How does an antibody grip a surface that is charged in one place and greasy right beside it? This site on the glycine cleavage system H protein from Thermodesulfobacteriota sets an acidic loop next to helices bearing leucines and alanines. A binder must cover the nonpolar surface without leaving polar groups stripped of water and unpartnered.

The target sequence: MKSNEELNLPESLRYTDEHVWVRMEGGEAVIGISDFAQDQLGEIAFVDLPAVGVRFDAGSDFGTVESLKSVNQLYMPIPGEVVAVNEELESTPTLVNVSPYGEGWMIRIRPDASAESLLDAAGYRALLGL

The starting antibody Fv: VH: QVQLQQSGPRLVRPSQTLSLTCAISGDSITTKLVYWSWIRQSPSRGLEWLGRTNTVDGKYNYYAVSVKSRITVNPDTSRNQFTLQLNSVTPEDTALYYCARLINGLFPPFLLDYWGQGTLVTVSS VL: QSALTQPASVSGSPGQSITISCTGTSSDVEYFRRVSWYQQHPDKAPKVLLYDVSKRPSGVSSRFSGSKSGNTASLTISGLQAEDQADYHCSSKGRHATLVFGGGTKLTVL

Every structure and binding outcome here is predicted by computation, not measured. Numbering runs sequentially along each chain. Each variant is built on and compared with the reference, the best design so far.

## Heavy-chain Asn104Tyr, light-chain Ala97Val

Heavy-chain Asn104 only grazes target Leu127, while light-chain Ala97 hydrogen-bonds through its backbone to target Asp17. With tyrosine and valine in their places, does the variant hold on more tightly?

Result: Yes, by prediction, and it becomes the reference. The tyrosine lies against target Asp17 and bonds to its backbone, the valine keeps the existing bond, and both reach target Leu127. Covering that leucine may help, though we cannot divide the credit.

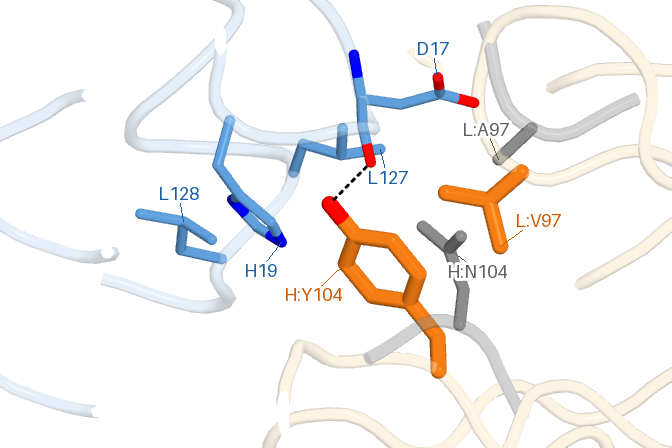
Heavy-chain Asn104Tyr and light-chain Ala97Val, old side chains gray and new orange, with target Asp17, His19, Leu127 and Leu128 in blue. Dashes in these pictures mark polar contacts in a single prediction; some don't hold up in repeat predictions, and the text doesn't count them.

## Heavy-chain Phe107Arg, light-chain Arg34Ser

Heavy-chain Phe107 rests on target Gln40, Leu41, Lys69 and Ser70; light-chain Arg34 forms a salt bridge with target Glu18. Would you call this pair of mutations affinity-enhancing, affinity-reducing or neutral?

Result: Affinity-reducing, as modelled. The serine loses the salt bridge. The new arginine bonds to the backbone of target Gln40 but sits near target Lys69, where like charges probably repel. Either mutation could be responsible.

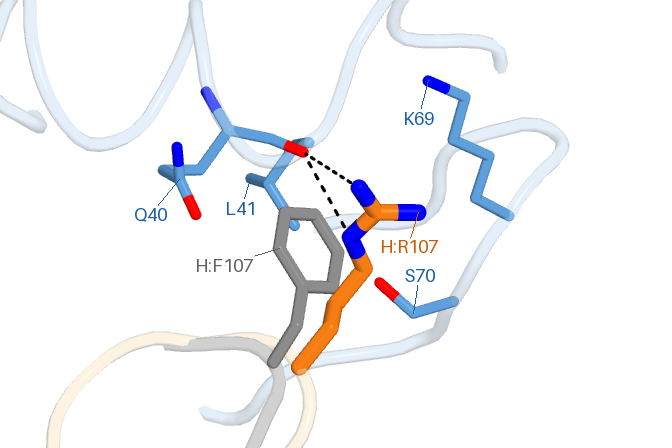
Heavy-chain Phe107Arg with target Gln40, Leu41, Lys69 and Ser70.

## Heavy-chain Thr55Val, light-chain Lys93Thr

Heavy-chain Thr55 brushes target Ala126 and Gly129, and light-chain Lys93 pairs with target Asp17 and Glu18. Would these mutations compromise the hold?

Result: Unlikely; the predicted hold stays about the same, and the reference stands. Neither new residue makes steady contact, so the lysine's salt bridges seem dispensable, perhaps because they barely repay the cost of displacing water.

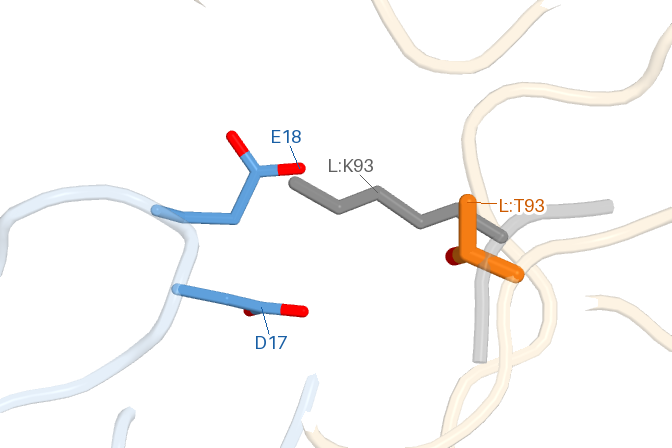
Light-chain Lys93Thr with target Asp17 and Glu18.

## Light-chain His96Phe and Val97Gly

Both CDR-L3 residues bond through their backbones to target Asp17; the histidine also touches target Leu119, and the valine target Leu127. Is binding worse or better with phenylalanine and glycine?

Result: Predicted to be far worse. The phenylalanine keeps the histidine's contacts, but the glycine loses both the bond and the leucine. Suspicion falls on glycine's flexibility and missing side chain, although this pair alone cannot settle it.

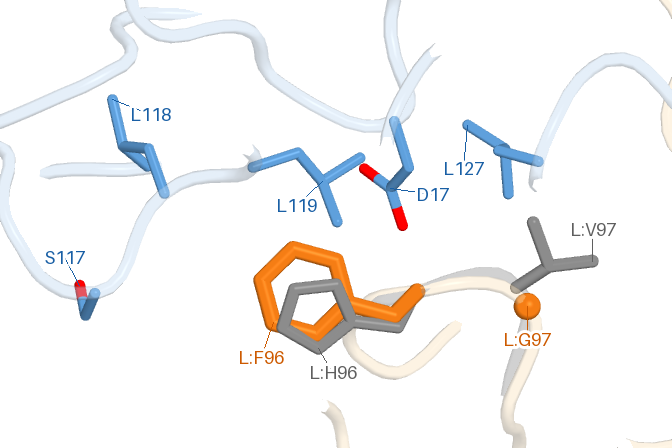
Light-chain His96Phe and Val97Gly with target Asp17, Leu119 and Leu127.

## Heavy-chain Tyr104Leu

This CDR-H3 tyrosine bonds to the backbone of target Asp17 and covers target Leu127. Does a leucine in its place hurt binding?

Result: No, computed binding is essentially unchanged, and tyrosine stays. Leucine gives up the bond but still meets target Leu127, suggesting that nonpolar contact matters more here than the hydroxyl.

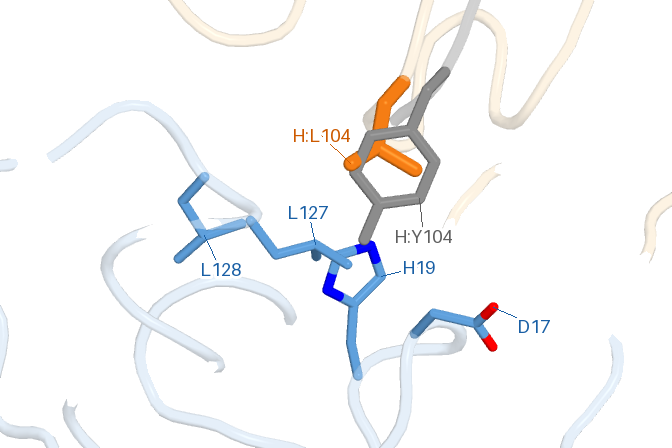
Heavy-chain Tyr104Leu with target Asp17, His19, Leu127 and Leu128.

## Heavy-chain Tyr60Met

In CDR-H2, this tyrosine lies against Gly123 and Ala126 of a target helix. Is methionine predicted to strengthen or weaken binding?

Result: Neither; predicted binding stays about the same, so the reference remains. Methionine retains target Ala126, and its flexible nonpolar chain seems an adequate substitute for the ring.

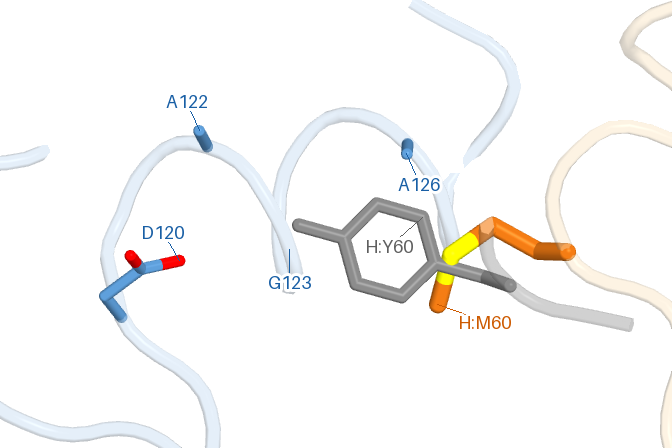
Heavy-chain Tyr60Met with target Asp120, Ala122, Gly123 and Ala126.

## Light-chain Arg95Tyr

This CDR-L3 arginine hydrogen-bonds to target Ser117. Does the tyrosine variant hold on more tightly?

Result: Seemingly not; its modelled grip stays similar, and arginine is kept. Tyrosine loses the bond and only skims target Asp17 and Ala58, so this position probably contributes little.

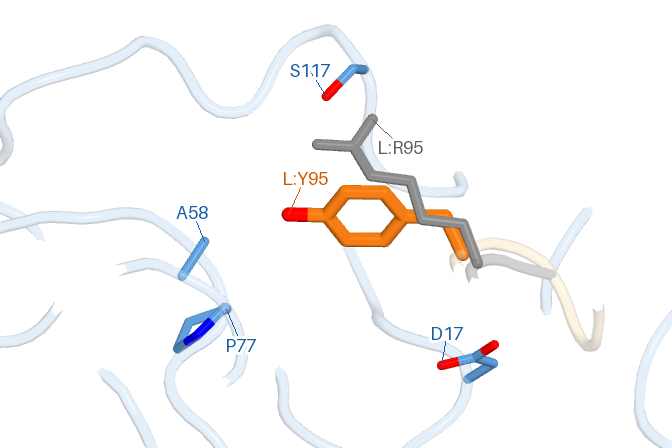
Light-chain Arg95Tyr with target Asp17, Ala58, Pro77 and Ser117.

## Heavy-chain Leu106Phe

This CDR-H3 leucine nestles among target His19, Ala37, Gln40 and Leu41. Is phenylalanine affinity-enhancing, affinity-reducing or neutral?

Result: Neutral in the prediction, so leucine stays. The ring trades target Gln40 for Asn72 and keeps the other neighbours. The patch apparently accepts either large hydrophobic side chain.

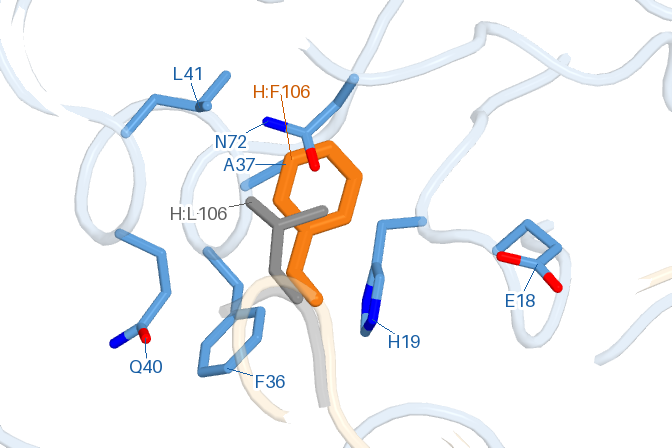
Heavy-chain Leu106Phe with target His19, Ala37, Gln40, Leu41 and Asn72.

## Light-chain His96Phe

Recall that this histidine touches target Leu119 and bonds through its backbone to target Asp17. Would phenylalanine on its own compromise the hold?

Result: Unlikely; the hold is predicted to tighten, and this becomes the reference. Both contacts persist, and a less polar ring may suit the leucine better. Heavy-chain Lys59 and Tyr60 also engage target Asp120. We can now attribute the earlier pair's large loss to light-chain Val97Gly.

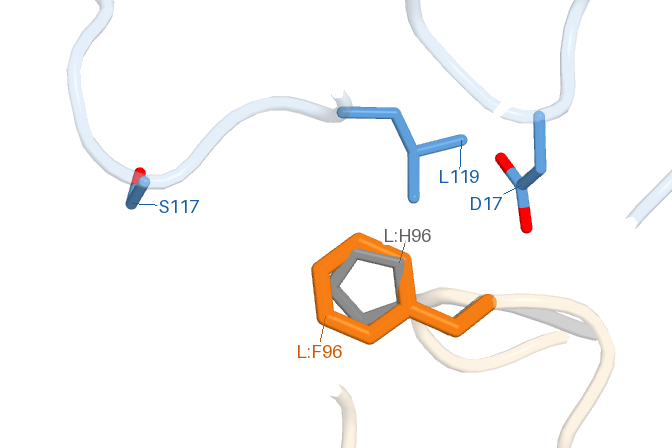
Light-chain His96Phe with target Asp17, Ser117 and Leu119.

## Heavy-chain Gly58Pro, light-chain Arg34His

Heavy-chain Gly58 has no lasting target contact, while light-chain Arg34 makes its salt bridge to target Glu18. Is binding worse or better with proline and histidine?

Result: Better, as computed, and both mutations join the reference. Histidine sits against target Glu18 and hydrogen-bonds to it, preserving a partnership that serine lost. Proline makes no steady contact but might stiffen CDR-H2. Either could supply the gain.

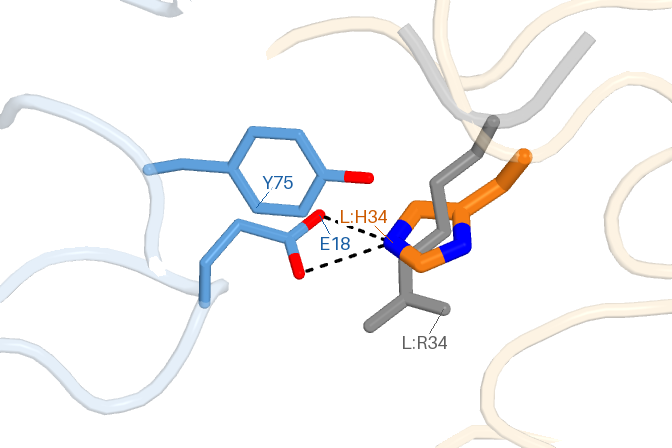
Light-chain Arg34His with target Glu18 and Tyr75.

## Heavy-chain Tyr104Lys and Phe107Tyr

Heavy-chain Tyr104 now touches target Asp17, His19 and Leu127, and heavy-chain Phe107 spans target Gln40, Leu41, Lys69 and Ser70. Do these mutations hurt binding?

Result: Yes, predicted binding suffers greatly. Lysine abandons the old contacts for a salt bridge with target Glu18, and the new tyrosine keeps only target Ser70. An ion pair apparently cannot replace the packing lost across both positions.

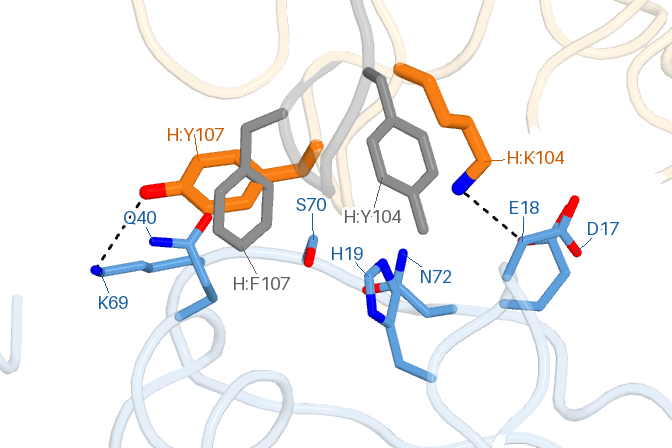
Heavy-chain Tyr104Lys and Phe107Tyr with target Asp17, Glu18, His19 and Ser70.

## Light-chain Phe96Pro

This phenylalanine leans on target Leu119 while its backbone bonds to target Asp17. Is proline predicted to strengthen or weaken binding?

Result: Predicted to weaken it. Proline hardly reaches either residue, and the bond disappears. It lacks both a backbone amide hydrogen and a projecting aromatic ring, which plausibly explains the loss.

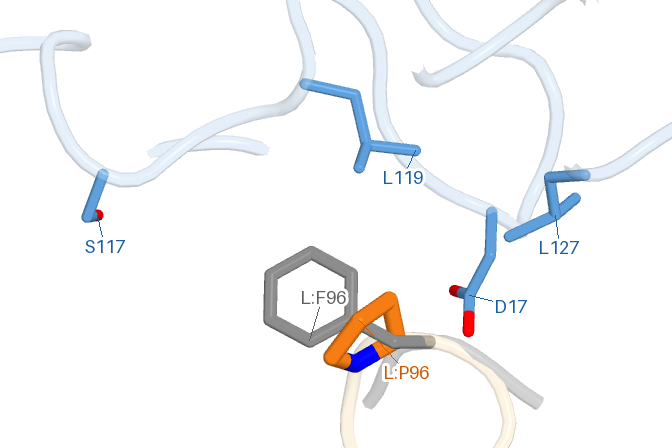
Light-chain Phe96Pro with target Asp17, Ser117, Leu119 and Leu127.

## Heavy-chain Tyr104Val, light-chain Val97Ala

Both existing residues hydrogen-bond to target Asp17 and press against target Leu127. Does a variant with smaller side chains hold on more tightly?

Result: Seemingly not; its predicted grip loosens sharply. Both bonds vanish, and both replacements merely graze target Leu127. They are probably too short, though their separate costs are unknown.

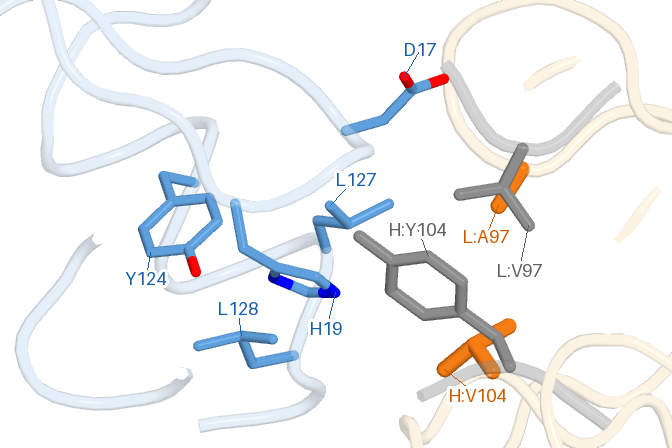
Heavy-chain Tyr104Val and light-chain Val97Ala with target Asp17, His19 and Leu127.

## Heavy-chain Tyr35Leu

This CDR-H1 tyrosine rests on target Leu127 and bonds to its backbone. Would you class leucine as affinity-enhancing, affinity-reducing or neutral?

Result: Affinity-enhancing, by prediction, and it becomes the reference. Leucine scarcely meets target Ala126 and Leu127, so its own contacts do not explain the gain. Neighbouring loops may settle better: heavy-chain Leu33 gains a backbone bond with target Leu128, heavy-chain Val56 reaches target Leu130, and heavy-chain Tyr60 bonds to target Asp120, although other polar contacts are lost.

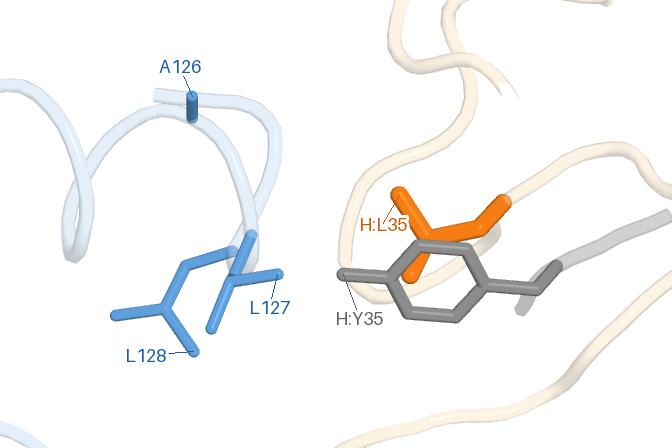
Heavy-chain Tyr35Leu with target Ala126, Leu127 and Leu128.

## Heavy-chain Tyr60Phe, light-chain Val97Gly

Heavy-chain Tyr60 bonds to target Asp120 and lies along target Ala122, Gly123 and Ala126; light-chain Val97 holds target Asp17 and Leu127. Would these mutations compromise the hold?

Result: Yes, severely, in the prediction. Phenylalanine keeps the helix contacts but loses the bond, while glycine nearly lets go of both partners. Glycine's earlier showing makes it the likelier cause, though the missing hydroxyl may contribute.

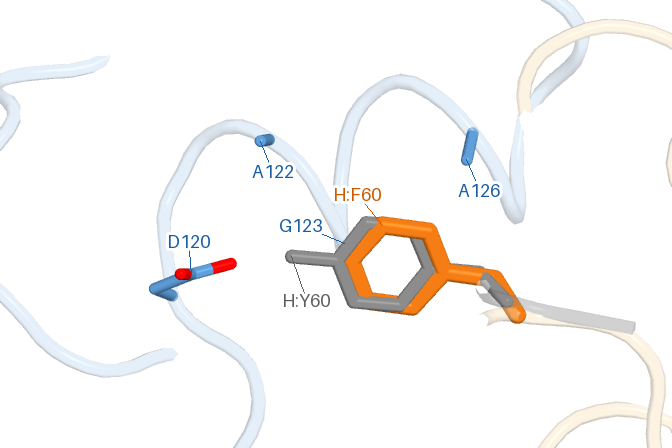
Heavy-chain Tyr60Phe with target Asp120, Ala122, Gly123 and Ala126.

## Heavy-chain Tyr60Lys

The same tyrosine links acidic target Asp120 with the helix beside it. Does a positively charged lysine hurt binding?

Result: Yes, modelled binding weakens. Lysine forms no salt bridge with target Asp120 and retains only target Ala126. Methionine was tolerated with that same contact in an earlier reference, so placing charge against nonpolar surface may be the problem.

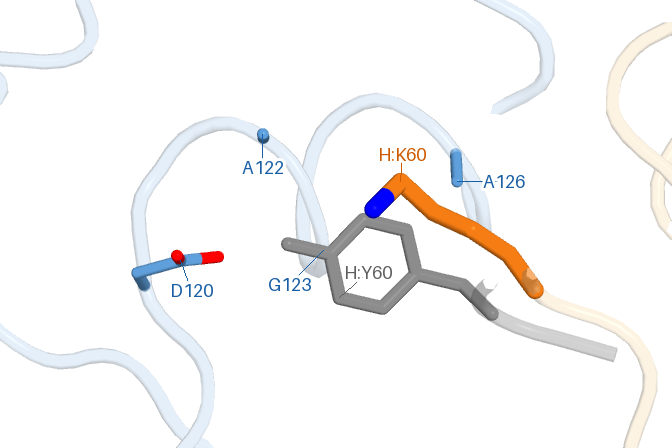
Heavy-chain Tyr60Lys with target Asp120, Ala122, Gly123 and Ala126.

## What does this target want?

The best design is the heavy-chain Tyr35Leu variant, which also carries heavy-chain Gly58Pro and Asn104Tyr and light-chain Arg34His, His96Phe and Ala97Val. It is predicted to bind far better than the start.

Its sequence: VH: QVQLQQSGPRLVRPSQTLSLTCAISGDSITTKLVLWSWIRQSPSRGLEWLGRTNTVDPKYNYYAVSVKSRITVNPDTSRNQFTLQLNSVTPEDTALYYCARLIYGLFPPFLLDYWGQGTLVTVSS VL: QSALTQPASVSGSPGQSITISCTGTSSDVEYFRHVSWYQQHPDKAPKVLLYDVSKRPSGVSSRFSGSKSGNTASLTISGLQAEDQADYHCSSKGRFVTLVFGGGTKLTVL

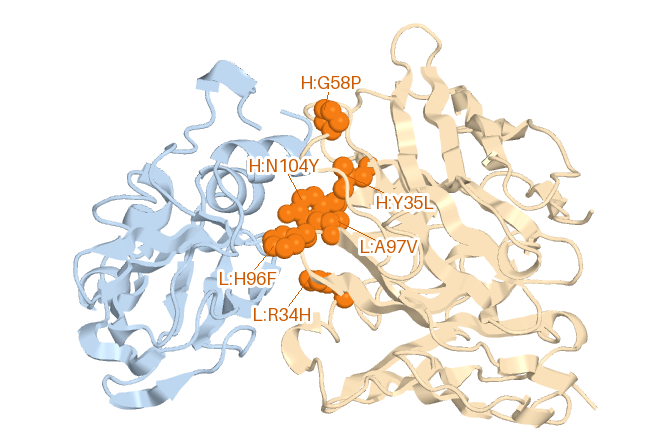
The final complex, target pale blue and binder pale orange, with side chains that differ from the start as orange spheres.

The predictions favor backbone hydrogen bonds to target Asp17, flanked by nonpolar contact with target Leu119 and Leu127. Light-chain Phe96 and Val97 supply both, helped by tyrosine or leucine at heavy-chain 104. Elsewhere they favor leucine over tyrosine at heavy-chain 35, and accept leucine or phenylalanine at heavy-chain 106 and tyrosine or methionine at heavy-chain 60. Phenylalanine at heavy-chain 107, proline at heavy-chain 58 and histidine at light-chain 34 also look favorable, though only paired mutations support them.

The predictions disfavor proline at light-chain 96, glycine at light-chain 97 and lysine at heavy-chain 60. Less certainly, they argue against positive charge at heavy-chain 104 or 107, and against shrinking the side chains around target Leu127. For all its acidic residues, this site appears to reward well-fitted nonpolar side chains and backbone bonds more than added salt bridges.